# Minibinder replacements against an Hsp20 family protein

## The starting interface

The starting design is a 72-residue helical minibinder directed at an Hsp20 family protein from an Acidobacteriota bacterium. All structures and outcomes here are computed, and none has been tested experimentally.

Target: MHAQPALEKKSATKPLFVEAEKIFDQMKEFSQSIAQRAYELFDTRGRELGHELEDWFRAEFELMRWVPIALKEADGKLVVRAEVPGFNASDIKISVEPNQLTISGQKVVKPEERKEEQDEKRFFSEFRANQFCRTLTLPATVDTTAKTEAALKDGVLELTLTKAPASEPVSVLVKTG

Starting design: NRFYMRESFPFNFMKVILRKLEKEGLSSSEEVKKLRYEFKKLERAIESGEESDEELERRLYELFPAFLKFLQ

Computed backbone of the complex, before any changes:
Amino acid sequence: MHAQPALEKKSATKPLFVEAEKIFDQMKEFSQSIAQRAYELFDTRGRELGHELEDWFRAEFELMRWVPIALKEADGKLVVRAEVPGFNASDIKISVEPNQLTISGQKVVKPEERKEEQDEKRFFSEFRANQFCRTLTLPATVDTTAKTEAALKDGVLELTLTKAPASEPVSVLVKTG
Amino acid sequence: NRFYMRESFPFNFMKVILRKLEKEGLSSSEEVKKLRYEFKKLERAIESGEESDEELERRLYELFPAFLKFLQ
Repeated sequence: MHAQPALEKKSATKPLFVEAEKIFDQMKEFSQSIAQRAYELFDTRGRELGHELEDWFRAEFELMRWVPIALKEADGKLVVRAEVPGFNASDIKISVEPNQLTISGQKVVKPEERKEEQDEKRFFSEFRANQFCRTLTLPATVDTTAKTEAALKDGVLELTLTKAPASEPVSVLVKTG
Repeated sequence: NRFYMRESFPFNFMKVILRKLEKEGLSSSEEVKKLRYEFKKLERAIESGEESDEELERRLYELFPAFLKFLQ
């Protein structure tokens, strides 16, 4: 039996690194989905006023994944671990800025998960959040020109960020100030 | 408890919006300056731990709606 040789093309086992604008676009989509769900909850309640924040919070809880994050500093690097079970690498976007890391993910709702159009009023009551976004202020400035290592294994995303060199005070003259 | 507020969608969304407005050069408007100030106050309050988690959560969800208009 021929073991399939490892394909030389880099497998899409790693998340997509994007500019921050793409994260904003995705968060705009998240906001719209939360608002739509909150309106459905309001409507189901019989349109009783006074519960607008409660409906938003419930919708957010239904749609947004809680993503625990741990950050460690080691050997001139920042290592970030995020628990994202159920997400594939292709679902995840990462934006690295010198002092800010943003990760987001969205799973495409599959047709079988929206099965039974005649029963459109409700999905199964244990909805699983299919979206997340976390924005971290980094404890140290990172070098965005350095390669950021990303691995997704067993539902854990691990990022290794390279800290920026300390600014060199030599040879650069500050203008008057 | 206060860590979960920094995990919440409202907190992360406001942070992303403020960053985007800065990059687009739109952060000089009085409205955006006020929102950035209020967000920074809330962020510091969450970090300080001097207020109850319940009060901080309520403040978070009260501030968040003002940011939704920037999606239009």

Binder helix 2 lays F9, F13 and V16 against a largely hydrophobic target surface that includes F24, M27, F30 and I34. Its polar residues reach the target strands at E97, R134, T135 and T137. Helix 1 meets target W66, while helix 4 places Y61 and F64 on target W56. Each mutant is compared with the parent sequence, meaning the best design up to that point.

## The strand edge and helix 3

In the first mutant, E7K/N12T, binder E7 starts with a salt bridge to target R134 and a hydrogen bond to W66, and binder N12 with a hydrogen bond to the target's T135 backbone. The mutant ranks about the same, and the parent sequence stays. K7 still packs on target W66 and R134 despite the like charge, while T12 rests on target C133. The original polar bonds therefore seem dispensable.

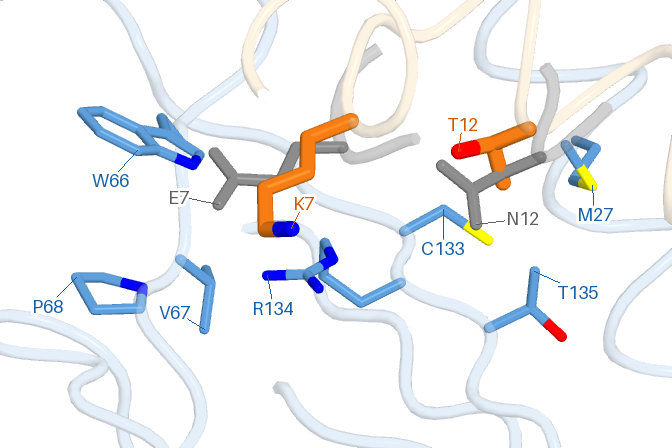
E7K/N12T near target W66, R134 and T135, with old side chains gray, new ones orange and target residues blue. Each close-up shows one of several predicted models, with close polar atoms joined by dashes; the description keeps to bonds found in a majority of the models.

E43K reverses a charge in binder helix 3, at a position with no consistent target contact. Computed binding goes down, and the mutant has no reliable placement. The contacts do not explain this result.

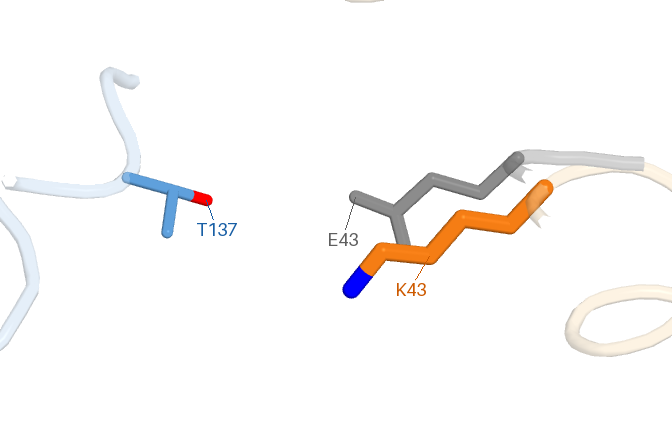
E43K, shown with target T137.

## The aromatic contacts and their neighbors

N12E/Y61R alters both the binder's link to target T135 and the tyrosine that packs on target W56 and F57 and hydrogen-bonds to E60. The pair ranks worse and leaves the binding mode uncertain. Either new charge could be responsible.

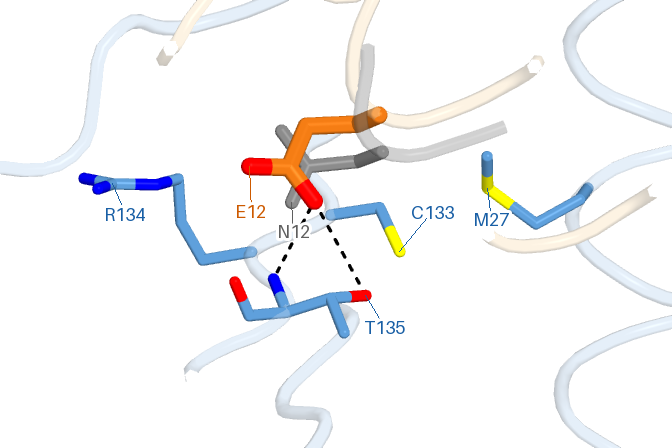
N12E beside target M27, C133, R134 and T135.

Y61K replaces that tyrosine alone. Predicted affinity decreases, and no dependable pose emerges. Although lysine could in principle pair with target E60, a flexible, charged chain probably covers the aromatic patch less well than a ring.

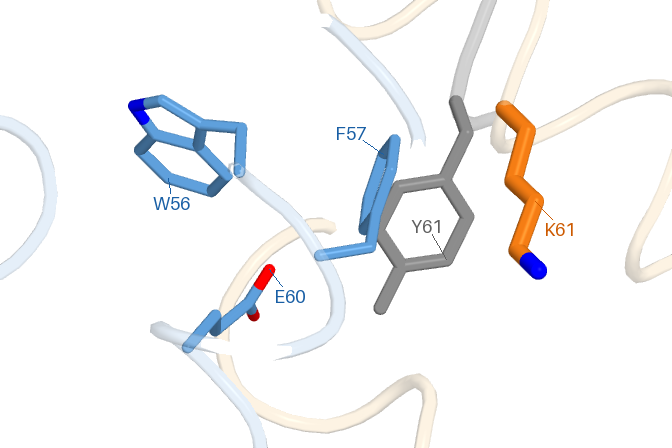
Y61K with target W56, F57 and E60.

F9I/K20N changes binder F9, which nestles among target M27, F30, S31, I34, E60 and M64, and binder K20, which lies on target F24. The result is a large predicted loss, with no well-defined complex. A smaller, branched isoleucine may underfill the F9 site, but its effect cannot be separated from that of shortening K20.

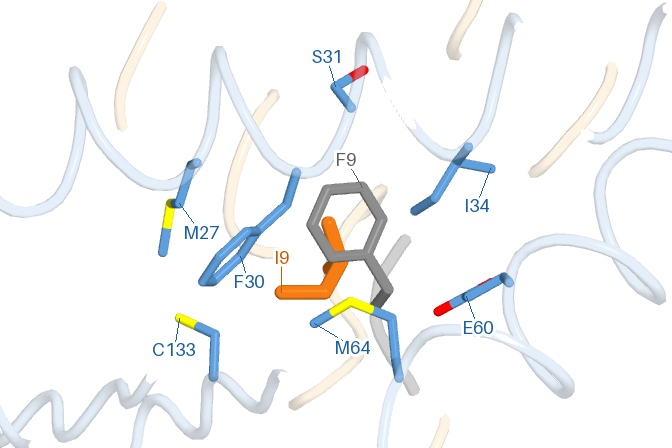
F9I among target M27, F30, S31, I34, E60, M64 and C133.

In R6L/N12S/I17E, the original binder R6 has no stable contact, N12 bonds to target T135, and I17 only grazes target F24. This mutant ranks far worse and cannot be placed with confidence. A charge near the hydrophobic face is one possible cause among the changes.

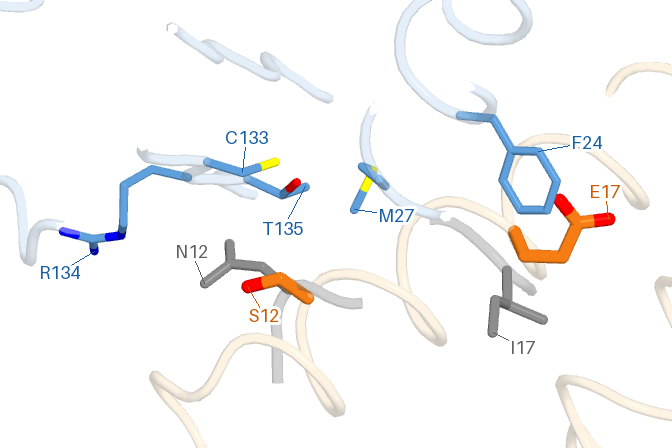
N12S and I17E with target F24, M27, C133, R134 and T135.

R6E/F9H reverses the charge of binder R6 and puts a more polar ring in place of F9, the residue against target M27, F30 and I34. Computed binding goes down, and the pose is uncertain. Histidine may suit those greasy neighbors poorly, though R6E could contribute.

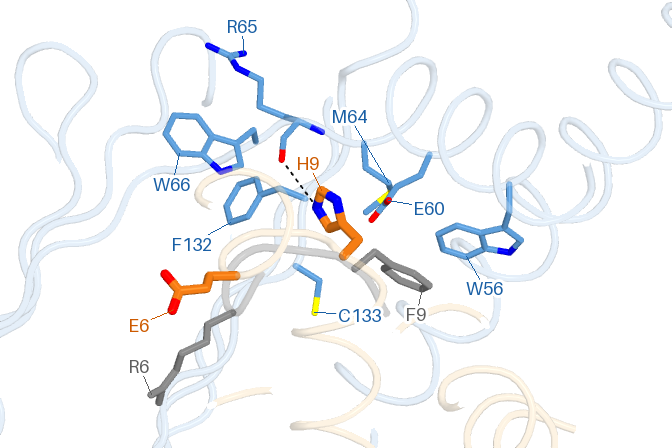
R6E/F9H near target W56, E60, M64, W66 and C133.

R6K/Y61N keeps the charge at binder position 6 while removing the ring that covers target W56 and F57. Predicted affinity decreases sharply, again without a reliable pose. Because R6K is conservative, the lost ring is the likelier cause, consistent with Y61K. The starting design remains the parent sequence.

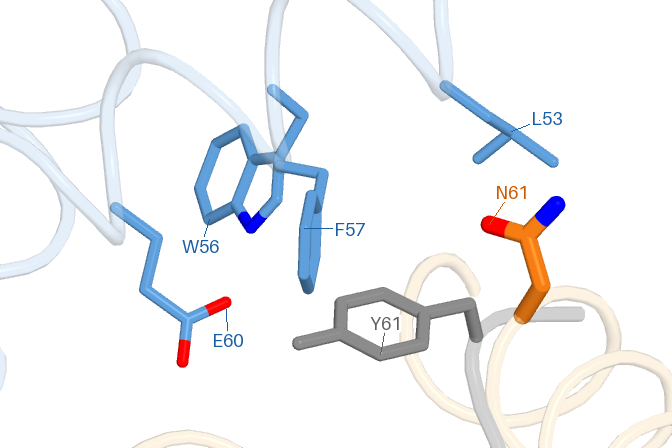
Y61N, overlaid on the earlier design's pose, with target L53, W56, F57 and E60.

## The target's T135 backbone and W56 patch

N12Q lengthens the binder amide that packs on target R134 and bonds to the T135 backbone. It gives a predicted gain and becomes the parent sequence. Q12 hydrogen-bonds to the backbone of both target C133 and T135, suggesting that the extra methylene helps it reach the strand edge. Elsewhere, binder P10 gains contact with target W56, while binder Y61 leaves target F57 and E60 and binder L71 loses its bond to target K28.

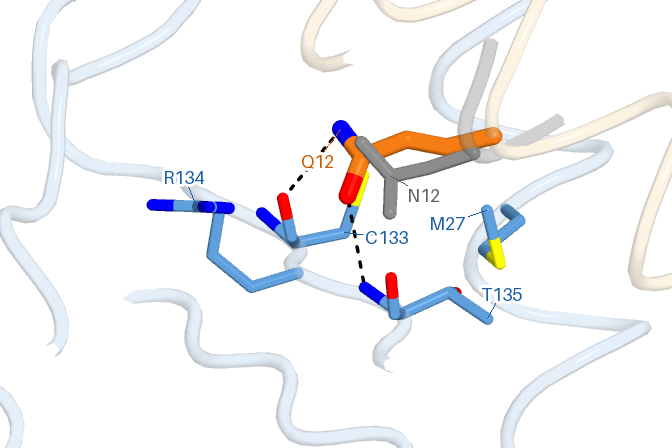
N12Q with target M27, C133, R134 and T135.

E57K/Y61F acts on binder helix 4, where Y61 now packs on target L53 and E57 only brushes it. Computed binding goes up, and both replacements are carried forward. Binder K57 lies along target L53 and F57, and binder F61 against target E52, L53 and W56. Binder K15 and R19 also add contacts with the target strands. The hydroxyl, no longer bonded to target E60, may be expendable, and lysine may suit the nearby acidic residues, but neither replacement is tested alone.

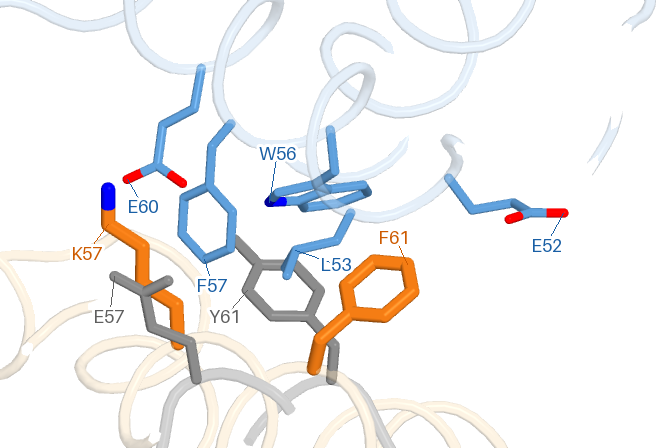
E57K/Y61F with target E52, L53, W56, F57 and E60.

## The rims around target W66 and E21

Y4E/E7Q/K20R changes binder Y4, which has no persistent contact, E7, which pairs with target R134, and K20, which pairs with target E21 and packs on F24. Predicted affinity is essentially unchanged, so the parent sequence stands. Q7 trades the salt bridge for a hydrogen bond to target W66, which E4 barely reaches, and R20 reproduces the lysine's contacts.

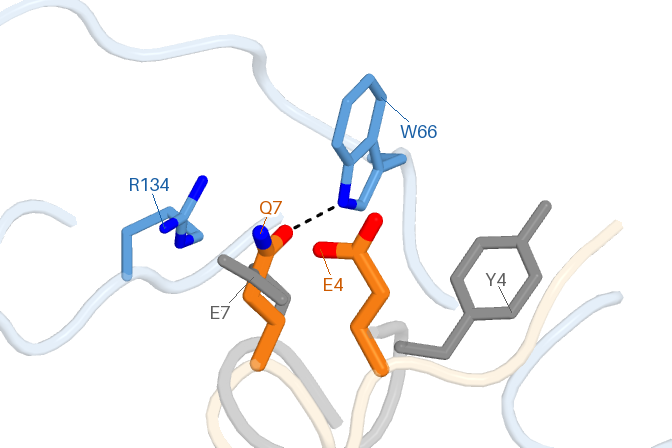
Y4E and E7Q beside target W66 and R134.

E7Q/K23R/K34R neutralizes binder E7 again and converts two binder lysines: K23, paired with target E97, and K34, which has no regular contact. The mutant ranks better and becomes the parent sequence. Q7 hydrogen-bonds to the target's V67 backbone, R23 bridges target E21 and E97, and R34 still makes no lasting contact. The broad guanidinium of R23 plausibly helps by engaging both acids, although the credit cannot be isolated.

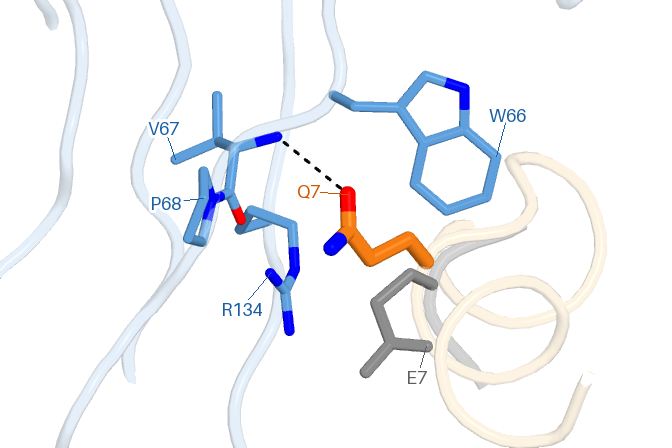
E7Q with target W66, V67, P68 and R134.

Y4L/K20G/F61Y replaces binder Y4, now on target W66, K20, on target E21 and F24, and F61, on target E52, L53 and W56. Computed binding goes down steeply, and no trustworthy pose remains. Glycine removes the salt bridge and may weaken helix 2. Earlier parent sequences accommodate Y61, so the hydroxyl alone is a less convincing explanation.

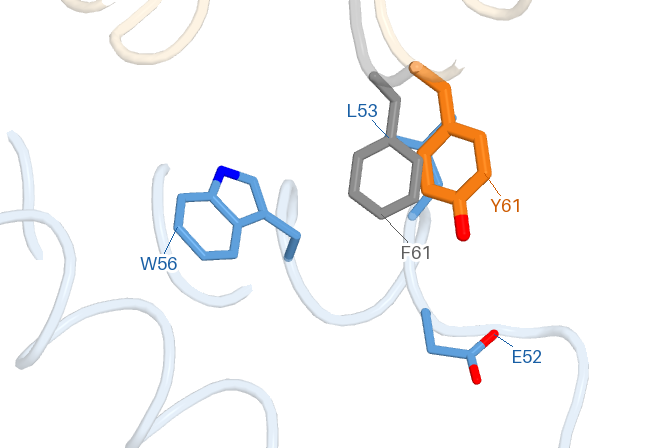
F61Y with target E52, L53 and W56.

K20R/L68Q revisits the binder lysine at target E21 and F24, together with a leucine that just touches target S31. It ranks level with the parent sequence and is not kept. Both new residues repeat the old contacts, suggesting that either long, basic side chain serves at position 20.

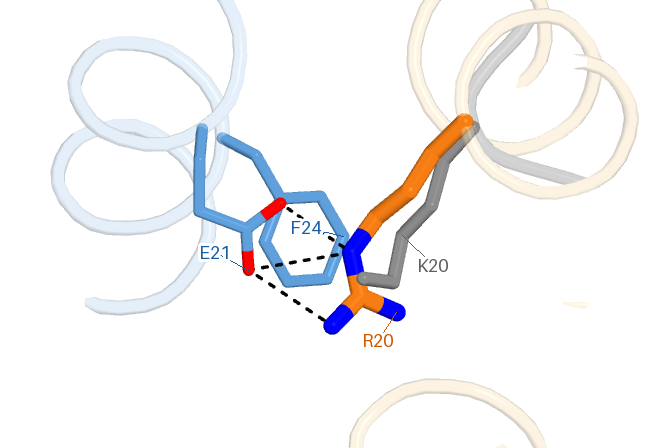
K20R with target E21 and F24.

Q7W/S8L/L68Y enlarges binder Q7, bonded to the target's V67 backbone, S8, which skims target F57 and E60, and L68, at the edge of target S31. There is no clear predicted gain or loss, and the parent sequence is retained. W7 keeps the packing on target W66 and R134 without the hydrogen bond, L8 packs on target F57, and Y68 grazes target W56. The added packing may merely offset what is lost.

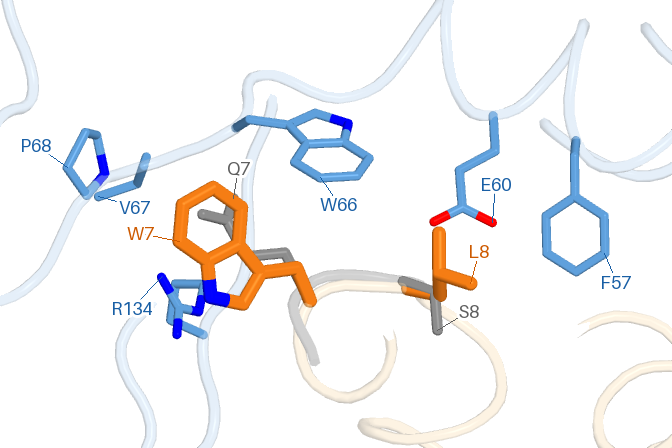
Q7W and S8L with target F57, E60, W66, V67, P68 and R134.

## What the target favors

The best design carries E7Q/N12Q/K23R/K34R/E57K/Y61F. It ranks far better than the start, and its interface is predicted with confidence.

Final design: NRFYMRQSFPFQFMKVILRKLEREGLSSSEEVKRLRYEFKKLERAIESGEESDEELKRRLFELFPAFLKFLQ

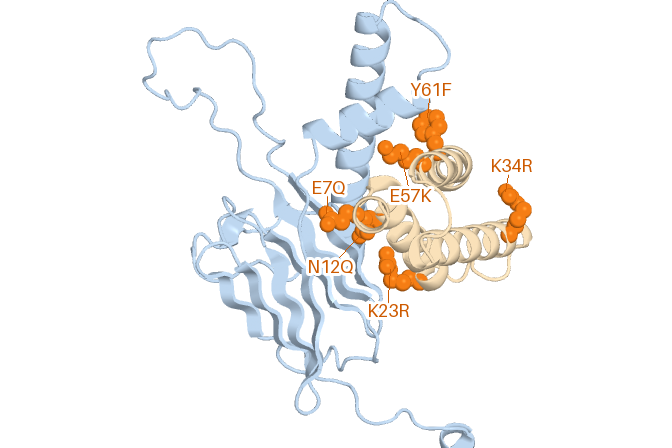
The final complex, with the target pale blue, the binder pale orange and the replaced side chains as orange spheres.

The predictions favor a hydrophobic center, with binder F9 against target M27, F30 and I34, and binder F13, V16 and L71 around target F24. The target's W56 patch favors aromatic cover from binder F61 and F64, with K57 alongside. Among these, F13, V16, F64 and L71 are supported by modelled contacts only.

Around that center, the predictions favor glutamine at binder position 12 for the target's T135 backbone, and long basic side chains at 19, 20 and 23 for target E21 and E97. Binder positions 7 and 68 appear tolerant, and extra bulk there brings no evident benefit. Charged or small polar residues at binder position 61 are best avoided, as are E43K and, on evidence from combined replacements only, removing F9 or shortening K20.